# Designing an antibody Fv against a GRAM domain-containing protein

The target, a GRAM domain-containing protein from the Bacteroidota/Chlorobiota group: MSSVPFDLPDINGGLTEIKGLIFLDDEFLVIEFETAFLGEFGKEQKTVKIEPAAISQIHLDQGFIRDIISIRPKKTDLLDAIPGSHLGELRLKVWRNRRPLAARLVRDVQATMNRA

The starting Fv, with heavy chain (HC) and light chain (LC) each numbered sequentially: VH: DVQLQESGPSLVKPSQTLSLTCSVTGDSSTIKYWSWIRKFPGNRLEYMGYVSKNGKTNYNPSLKSRISITRDTSKNQYYLDLNSVTTEDTATYYCANGPFDYWGQGTLVTVSA VL: DIVLTQSPATLSVTPGNSVSLSCRASQSVEEELHWYQQKSHESPRLLIKFVSILESGIPSRFSGSGSGTDFTLSINSVETEDFGMYFCQQLADLPLTFGGGTKLEIK

Here is the predicted structure of the unmutated complex.
Amino acid sequence: MSSVPFDLPDINGGLTEIKGLIFLDDEFLVIEFETAFLGEFGKEQKTVKIEPAAISQIHLDQGFIRDIISIRPKKTDLLDAIPGSHLGELRLKVWRNRRPLAARLVRDVQATMNRA
Amino acid sequence: DVQLQESGPSLVKPSQTLSLTCSVTGDSSTIKYWSWIRKFPGNRLEYMGYVSKNGKTNYNPSLKSRISITRDTSKNQYYLDLNSVTTEDTATYYCANGPFDYWGQGTLVTVSA
Amino acid sequence: DIVLTQSPATLSVTPGNSVSLSCRASQSVEEELHWYQQKSHESPRLLIKFVSILESGIPSRFSGSGSGTDFTLSINSVETEDFGMYFCQQLADLPLTFGGGTKLEIK
Repeated sequence: MSSVPFDLPDINGGLTEIKGLIFLDDEFLVIEFETAFLGEFGKEQKTVKIEPAAISQIHLDQGFIRDIISIRPKKTDLLDAIPGSHLGELRLKVWRNRRPLAARLVRDVQATMNRA
Repeated sequence: DVQLQESGPSLVKPSQTLSLTCSVTGDSSTIKYWSWIRKFPGNRLEYMGYVSKNGKTNYNPSLKSRISITRDTSKNQYYLDLNSVTTEDTATYYCANGPFDYWGQGTLVTVSA
Repeated sequence: DIVLTQSPATLSVTPGNSVSLSCRASQSVEEELHWYQQKSHESPRLLIKFVSILESGIPSRFSGSGSGTDFTLSINSVETEDFGMYFCQQLADLPLTFGGGTKLEIK
């Protein structure tokens, strides 16, 4: 199982960078990240799990220096625990060196979303 | 395969606009960004900017007031305009795709009175 | 702008020997660093992308390593066709920037 490293975009005007990993296991799209409670002092690990059937759209937007994994769940409350989601969309910034890995993840999630 | 080729004048007078064309041939269907880069005498490379498939641009701030990069998708051509040139703009100019695995052959532009 | 400092400026080597070329960034560029070779009157040729991934058609005697701010291009057993200029490029932040280059020449 291959995880894709990401950064959350543009929190506090870009002053706060939250890093995480996203991967697909047998049952869930899993999103792991750390939140800073008191800078580096009070970090907390968070895990959000989303069933592929609960995803309406996922795609990879290839950029010039950063790619974006865009995820729209069918119910937007699934994103409540993830900072920086906006208008029912989660946008994960991925470095271009990870593009093949991100593309594979998106393809695998799409295939699982479409299983009857 | 993709091929890129720069064309334009090799001599430009100071204060004029330097205009170059990048012509793209071959299968460019997967290319989303086209960049201009220049190499000064003394082997210094400078990234100038890009235009995207949908017309978005980004320019090196050192050139922002003078540079324009545009496109004509029907001709598969990409253009560089650099205004108000001086002798310091003498360089070999290259176009390249977003991943930088395809480059044009380069065209030397001399700015001289 | 992120400054890339390449050293040495010139490296003289006898064919058959191995060399290492250095590129240092003024701030972290993660693994978003490419290496290019440029011979006289030619366009830059992409050798290595993202620090260590060899571009298709590049001989295996070329390799890259490093992360963050310190990067190395290595050439194992230099051949006569390897002489020329070598540039690093960061792709982590706009504007993209290049190093000042290392000239690899015959000793």

Every structure and binding effect described here comes from computation rather than experiment.

## Round 1: LC E31R

Is LC E31R predicted to improve binding to the target?

Result: No, predicted binding is far worse, and the starting design remains the parent. In CDR-L1, LC E31 forms a salt bridge with target R98. With arginine there, no reliable complex emerges, plausibly because two positive charges now face each other.

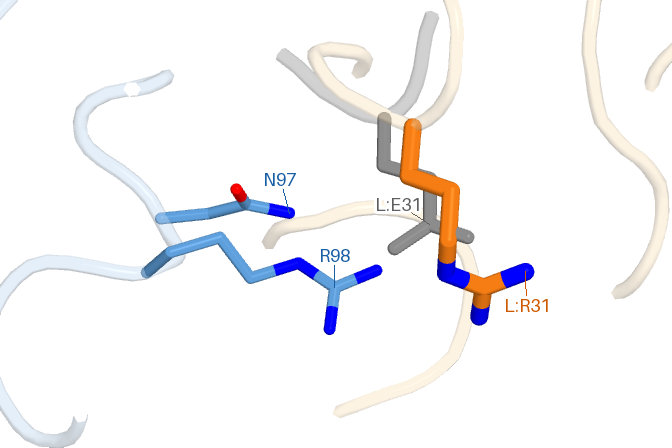
LC E31R beside target N97 and R98, with the old side chain gray, the new one orange and target residues blue. Throughout, dashed lines are the polar contacts of just the one model drawn; some don't hold up in repeat predictions, and the text doesn't count them.

## Round 2: LC E32P

Is the LC E32P variant expected to bind less well than the parent?

Result: Yes, much less well, so it is dropped. LC E32, also in CDR-L1, lies against target W95 and N97 and hydrogen-bonds to the latter. The proline variant has no dependable docked position. Proline's short ring may reach the target poorly while constraining the loop's backbone.

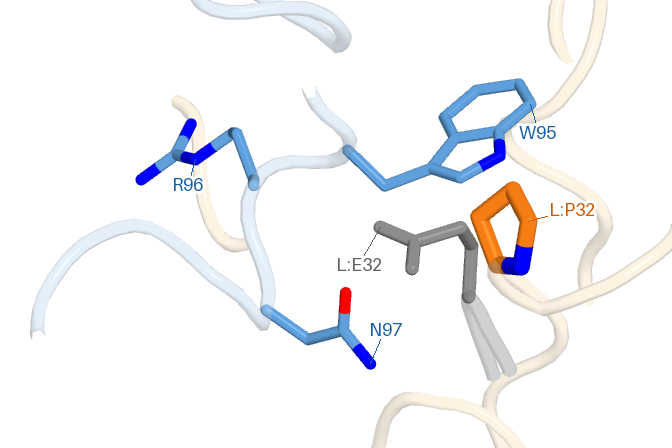
LC E32P with target W95, R96 and N97.

## Round 3: HC Y33W

In which direction, if any, does HC Y33W move predicted binding?

Result: Upward, and this variant becomes the parent. In CDR-H1, HC Y33 rests on G63 and F64 of a target loop. Tryptophan keeps those contacts and also reaches target Q62. Its broader ring probably covers more of the loop, where glycine leaves the backbone accessible.

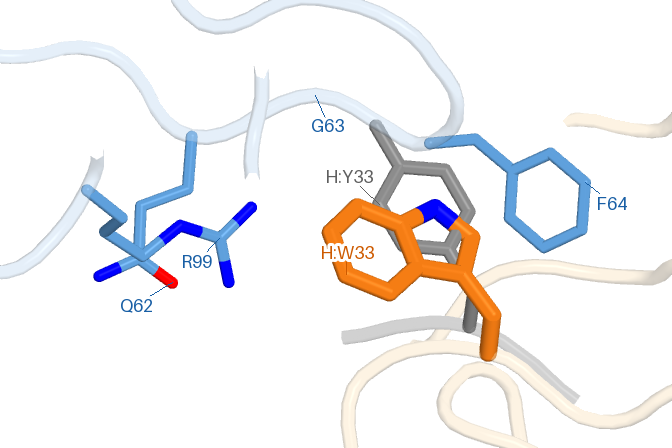
HC Y33W with target Q62, G63, F64 and R99.

## Round 4: LC A92Y

Imagine changing the parent only by LC A92Y. How would predicted affinity compare?

Result: It is far lower, and alanine stays. In CDR-L3, LC A92 touches target W95. Tyrosine retains that contact and adds a backbone hydrogen bond to target R66, while the hydrogen bond to target N97 passes from LC E32 to LC E31. These contacts do not explain so large a loss, though the ring may crowd the site.

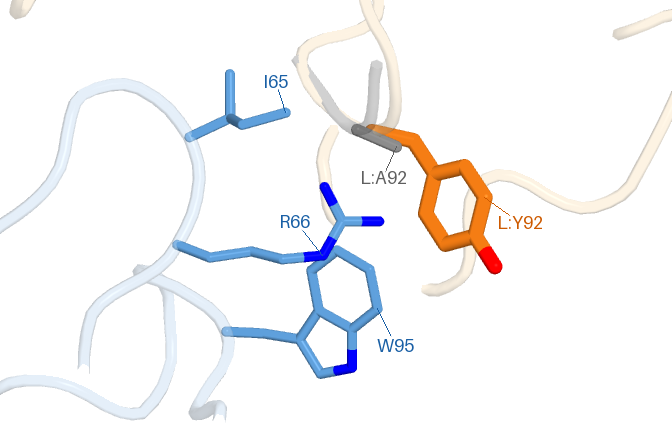
LC A92Y with target I65, R66 and W95.

## Round 5: HC F100W

Does HC F100W improve modelled binding?

Result: No, it is roughly neutral, and the parent is kept. HC F100 in CDR-H3 sits against target F64, whereas tryptophan makes no lasting contact with the target. Meanwhile HC P99 meets target F64, and LC E31 gains a hydrogen bond to target N97. These gains may offset the lost aromatic contact.

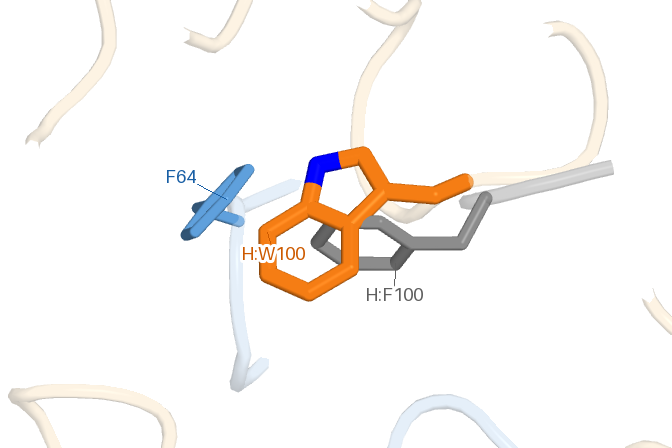
HC F100W with target F64.

## Round 6: LC F50Y

Is the LC F50Y variant predicted to bind less well than the parent?

Result: Yes, less well, so phenylalanine stays. In CDR-L2, LC F50 leans on R96 and N97 of a target helix, but tyrosine keeps only N97. LC L94 also loses target I65. New contacts, HC P99 against target R96 and a salt bridge from LC E30 to target K19, do not compensate. The added hydroxyl may shift how the Fv sits.

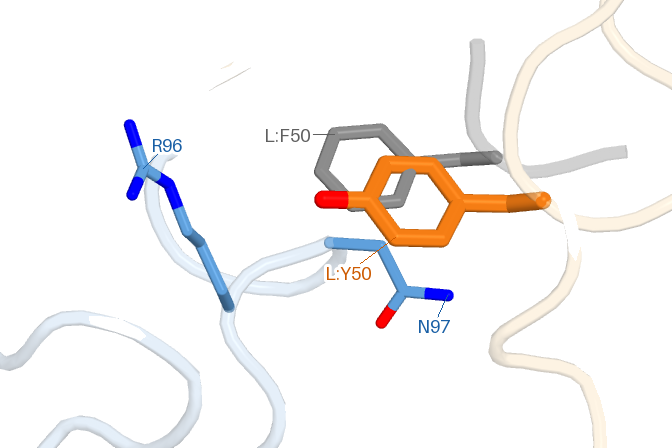
LC F50Y with target R96 and N97.

## Round 7: LC F50L

Which way, if at all, does predicted binding move with LC F50L?

Result: Downward, and the parent stands. Leucine touches target R96 and N97, as phenylalanine does. LC E32 trades its hydrogen bond to target N97 for one to the backbone of target R96, also nestling against that residue, while LC E31 bonds to target N97. The contacts offer no clear cause, but both replacements at LC 50 suggest that a flat ring without a hydroxyl fits best.

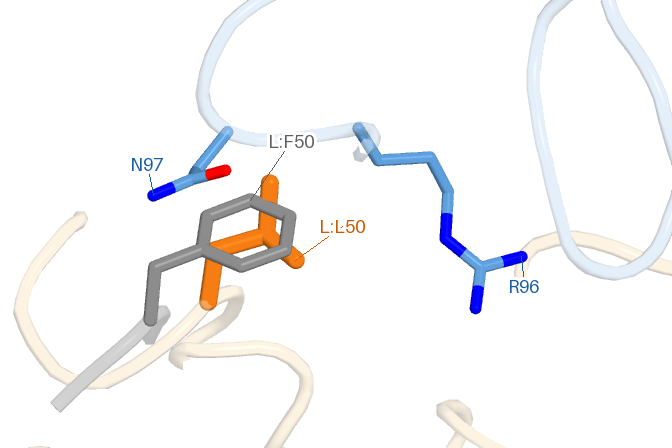
LC F50L with target R96 and N97.

## Round 8: LC E32I

Suppose a variant differs from the parent only by LC E32I. How would its computed affinity compare?

Result: It is higher, and LC E32I joins HC Y33W in the parent. Isoleucine keeps glutamate's contacts with target W95 and N97. It cannot form the hydrogen bond to target N97, but LC E31 now supplies one. A substantial nonpolar side chain probably suits the target's tryptophan better than a charged one does.

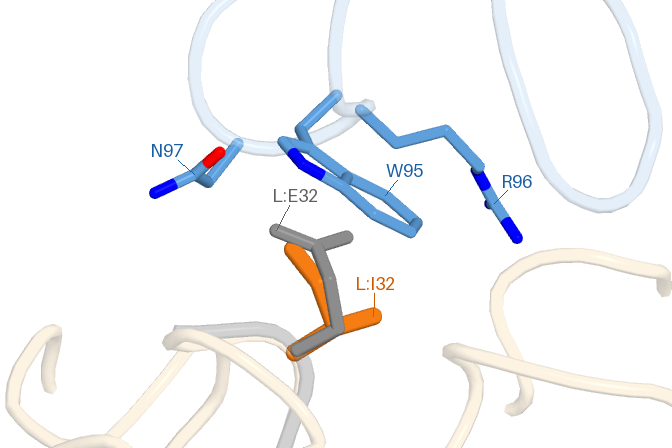
LC E32I with target W95, R96 and N97.

## Round 9: HC W33A

Is HC W33A expected to improve binding?

Result: No, predicted binding is far worse, and tryptophan is retained. HC W33 spans target Q62, G63 and F64, while the alanine variant yields no convincing complex. A methyl group presumably leaves most of that surface uncovered.

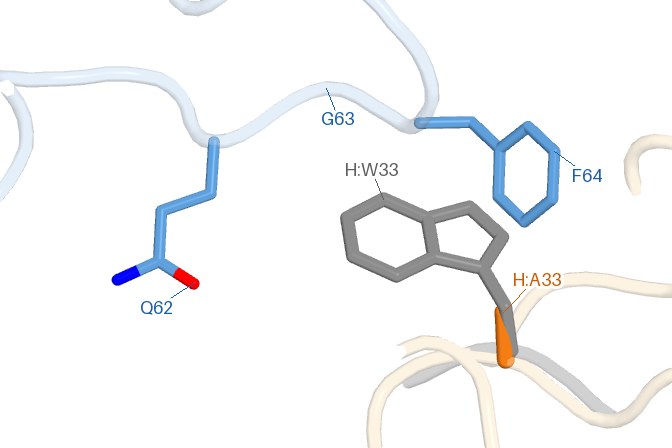
HC W33A laid onto the parent's pose, with target Q62, G63 and F64.

## Round 10: LC E31N

Does the LC E31N variant bind less well than the parent in the prediction?

Result: Yes, far less well, and it is set aside. In this parent, LC E31 hydrogen-bonds to target N97. Asparagine can form hydrogen bonds too, yet the variant cannot be placed reliably on the target. Taken with LC E31R, this suggests that glutamate's negative charge matters near target R98, and perhaps its reach as well.

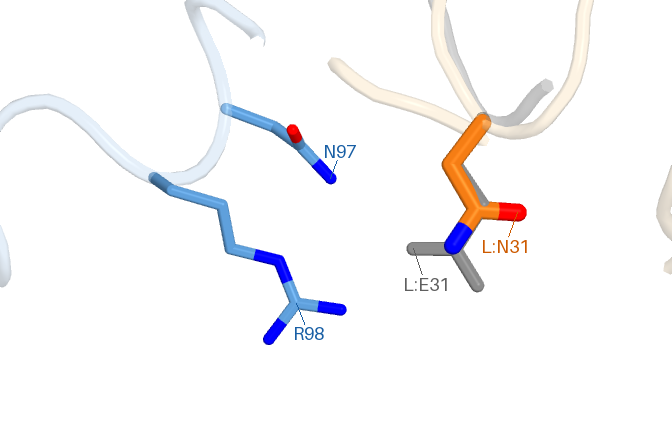
LC E31N laid onto the parent's pose, with target N97 and R98.

## Round 11: LC D93P

What is the direction of any predicted change in binding with LC D93P?

Result: Sharply downward, so aspartate stays. LC D93 in CDR-L3 only grazes target I65, yet the proline variant has no trustworthy binding position. So slight a contact cannot explain this. Proline may distort the loop that holds LC A92 against target W95 and LC L94 against target F64 and I65.

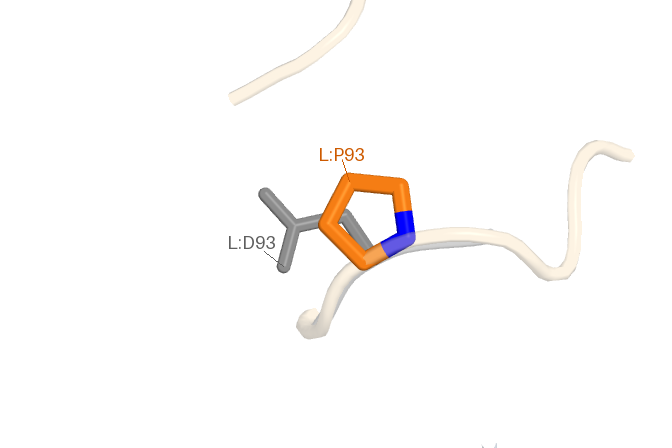
LC D93P laid onto the parent's pose, with no target residue close enough to be drawn.

## Round 12: HC Y50R

Picture the parent with HC Y50R as its only change. How would predicted affinity compare?

Result: It is much lower, and the replacement is discarded. HC Y50 in CDR-H2 is among the aromatic residues surrounding target F64. With arginine, the docking becomes uncertain. A flexible, charged side chain is probably a poor substitute for a ring in this hydrophobic cluster.

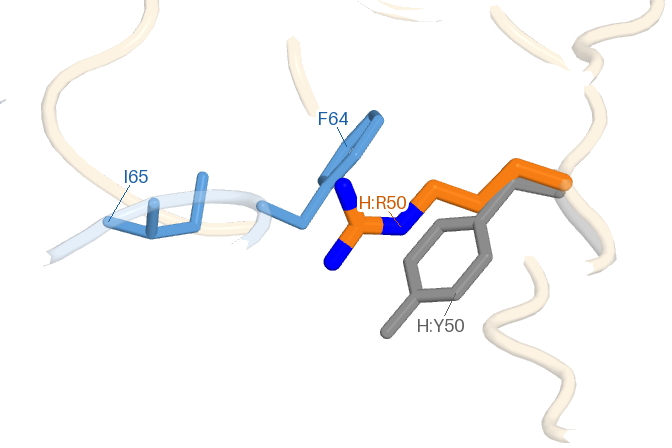
HC Y50R laid onto the parent's pose, with target F64 and I65.

## Round 13: HC W33E

Does HC W33E improve computed binding?

Result: No, it makes it far worse, and the parent is unchanged. Without the tryptophan over target Q62, G63 and F64, there is again no reliable complex. Glutamate is longer than alanine but lacks a broad, flat face. Together, the variants at HC 33 point to aromatic surface as the useful feature.

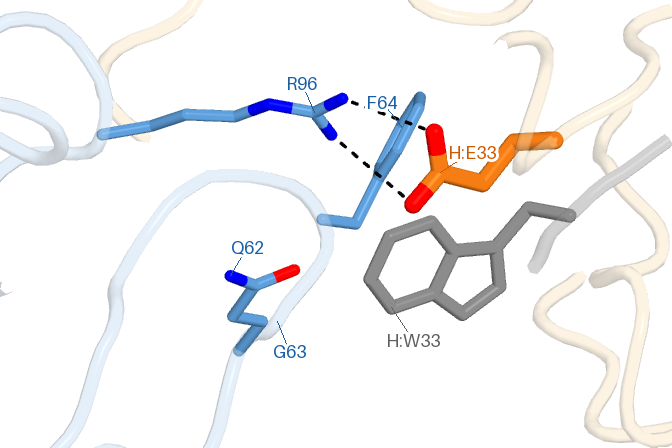
HC W33E with target Q62, G63, F64 and R96.

## Round 14: LC I32D

Is the LC I32D variant expected to bind less well than the parent?

Result: Yes, much less well, so isoleucine remains. LC I32 fits against target W95 and N97, whereas aspartate gives no settled placement. Charge alone is an unlikely explanation, since glutamate is tolerated here in earlier parents. Aspartate probably brings its charge too close to the backbone and offers too little nonpolar surface to target W95.

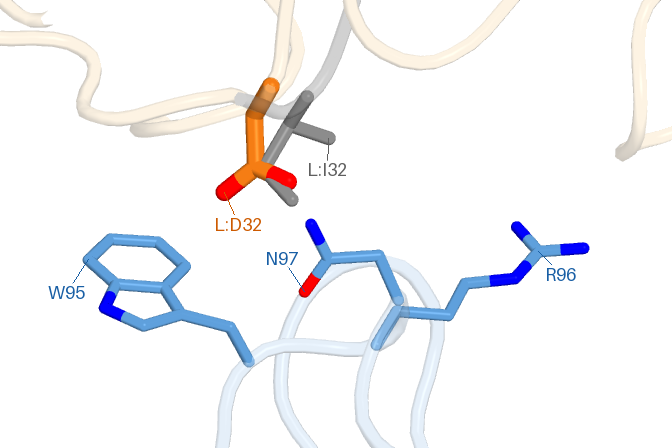
LC I32D with target W95, R96 and N97.

## Round 15: HC P99D

How, if at all, does predicted binding shift with HC P99D?

Result: It shifts upward, and the replacement is kept. In CDR-H3, HC P99 only brushes target R96, while aspartate forms a salt bridge with it. The gain likely comes from turning a marginal contact into a charge pair on the target's arginine-rich helix.

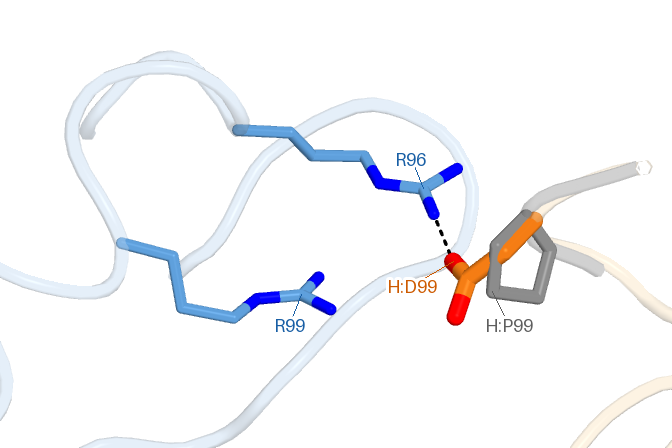
HC P99D with target R96 and R99.

## What this target wants from a binder

The best design carries HC Y33W/P99D and LC E32I. Its interface is modelled with confidence, and its predicted binding is far better than that of the starting Fv.

Its sequence: VH: DVQLQESGPSLVKPSQTLSLTCSVTGDSSTIKWWSWIRKFPGNRLEYMGYVSKNGKTNYNPSLKSRISITRDTSKNQYYLDLNSVTTEDTATYYCANGDFDYWGQGTLVTVSA VL: DIVLTQSPATLSVTPGNSVSLSCRASQSVEEILHWYQQKSHESPRLLIKFVSILESGIPSRFSGSGSGTDFTLSINSVETEDFGMYFCQQLADLPLTFGGGTKLEIK

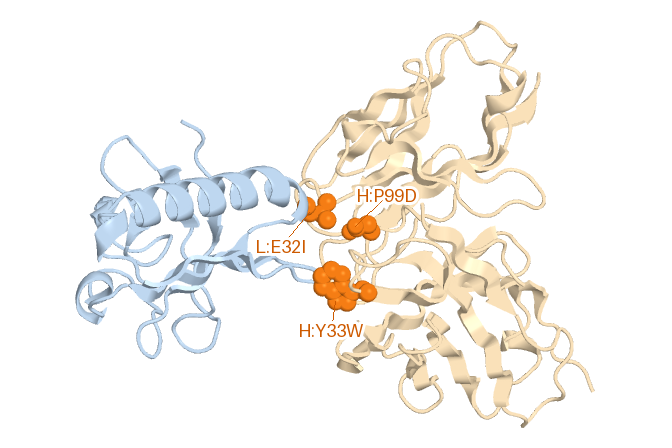
The final complex, with the target pale blue, the binder pale orange and side chains that differ from the start as orange spheres.

Around target F64, the predictions favor an aromatic, hydrophobic enclosure. Tryptophan is the best residue tried at HC 33, and tyrosine is strongly preferred to arginine at HC 50. Phenylalanine at HC 100 does about as well as tryptophan. HC Y47, LC L94 and LC L96 complete the enclosure, though none is varied here.

From target W95 to R98, they favor nonpolar packing alongside well-placed acids. The packing comes from isoleucine at LC 32, alanine at LC 92 and phenylalanine at LC 50, with the untested LC E30 also touching target W95. Aspartate at HC 99 pairs with target R96, and glutamate at LC 31 hydrogen-bonds to target N97.

The predictions disfavor small or charged residues in place of the rings at HC 33 and HC 50, loss of the acid at LC 31, and aspartate at LC 32. They also weigh against tyrosine at LC 92, tyrosine or leucine at LC 50, and proline at LC 32 or LC 93.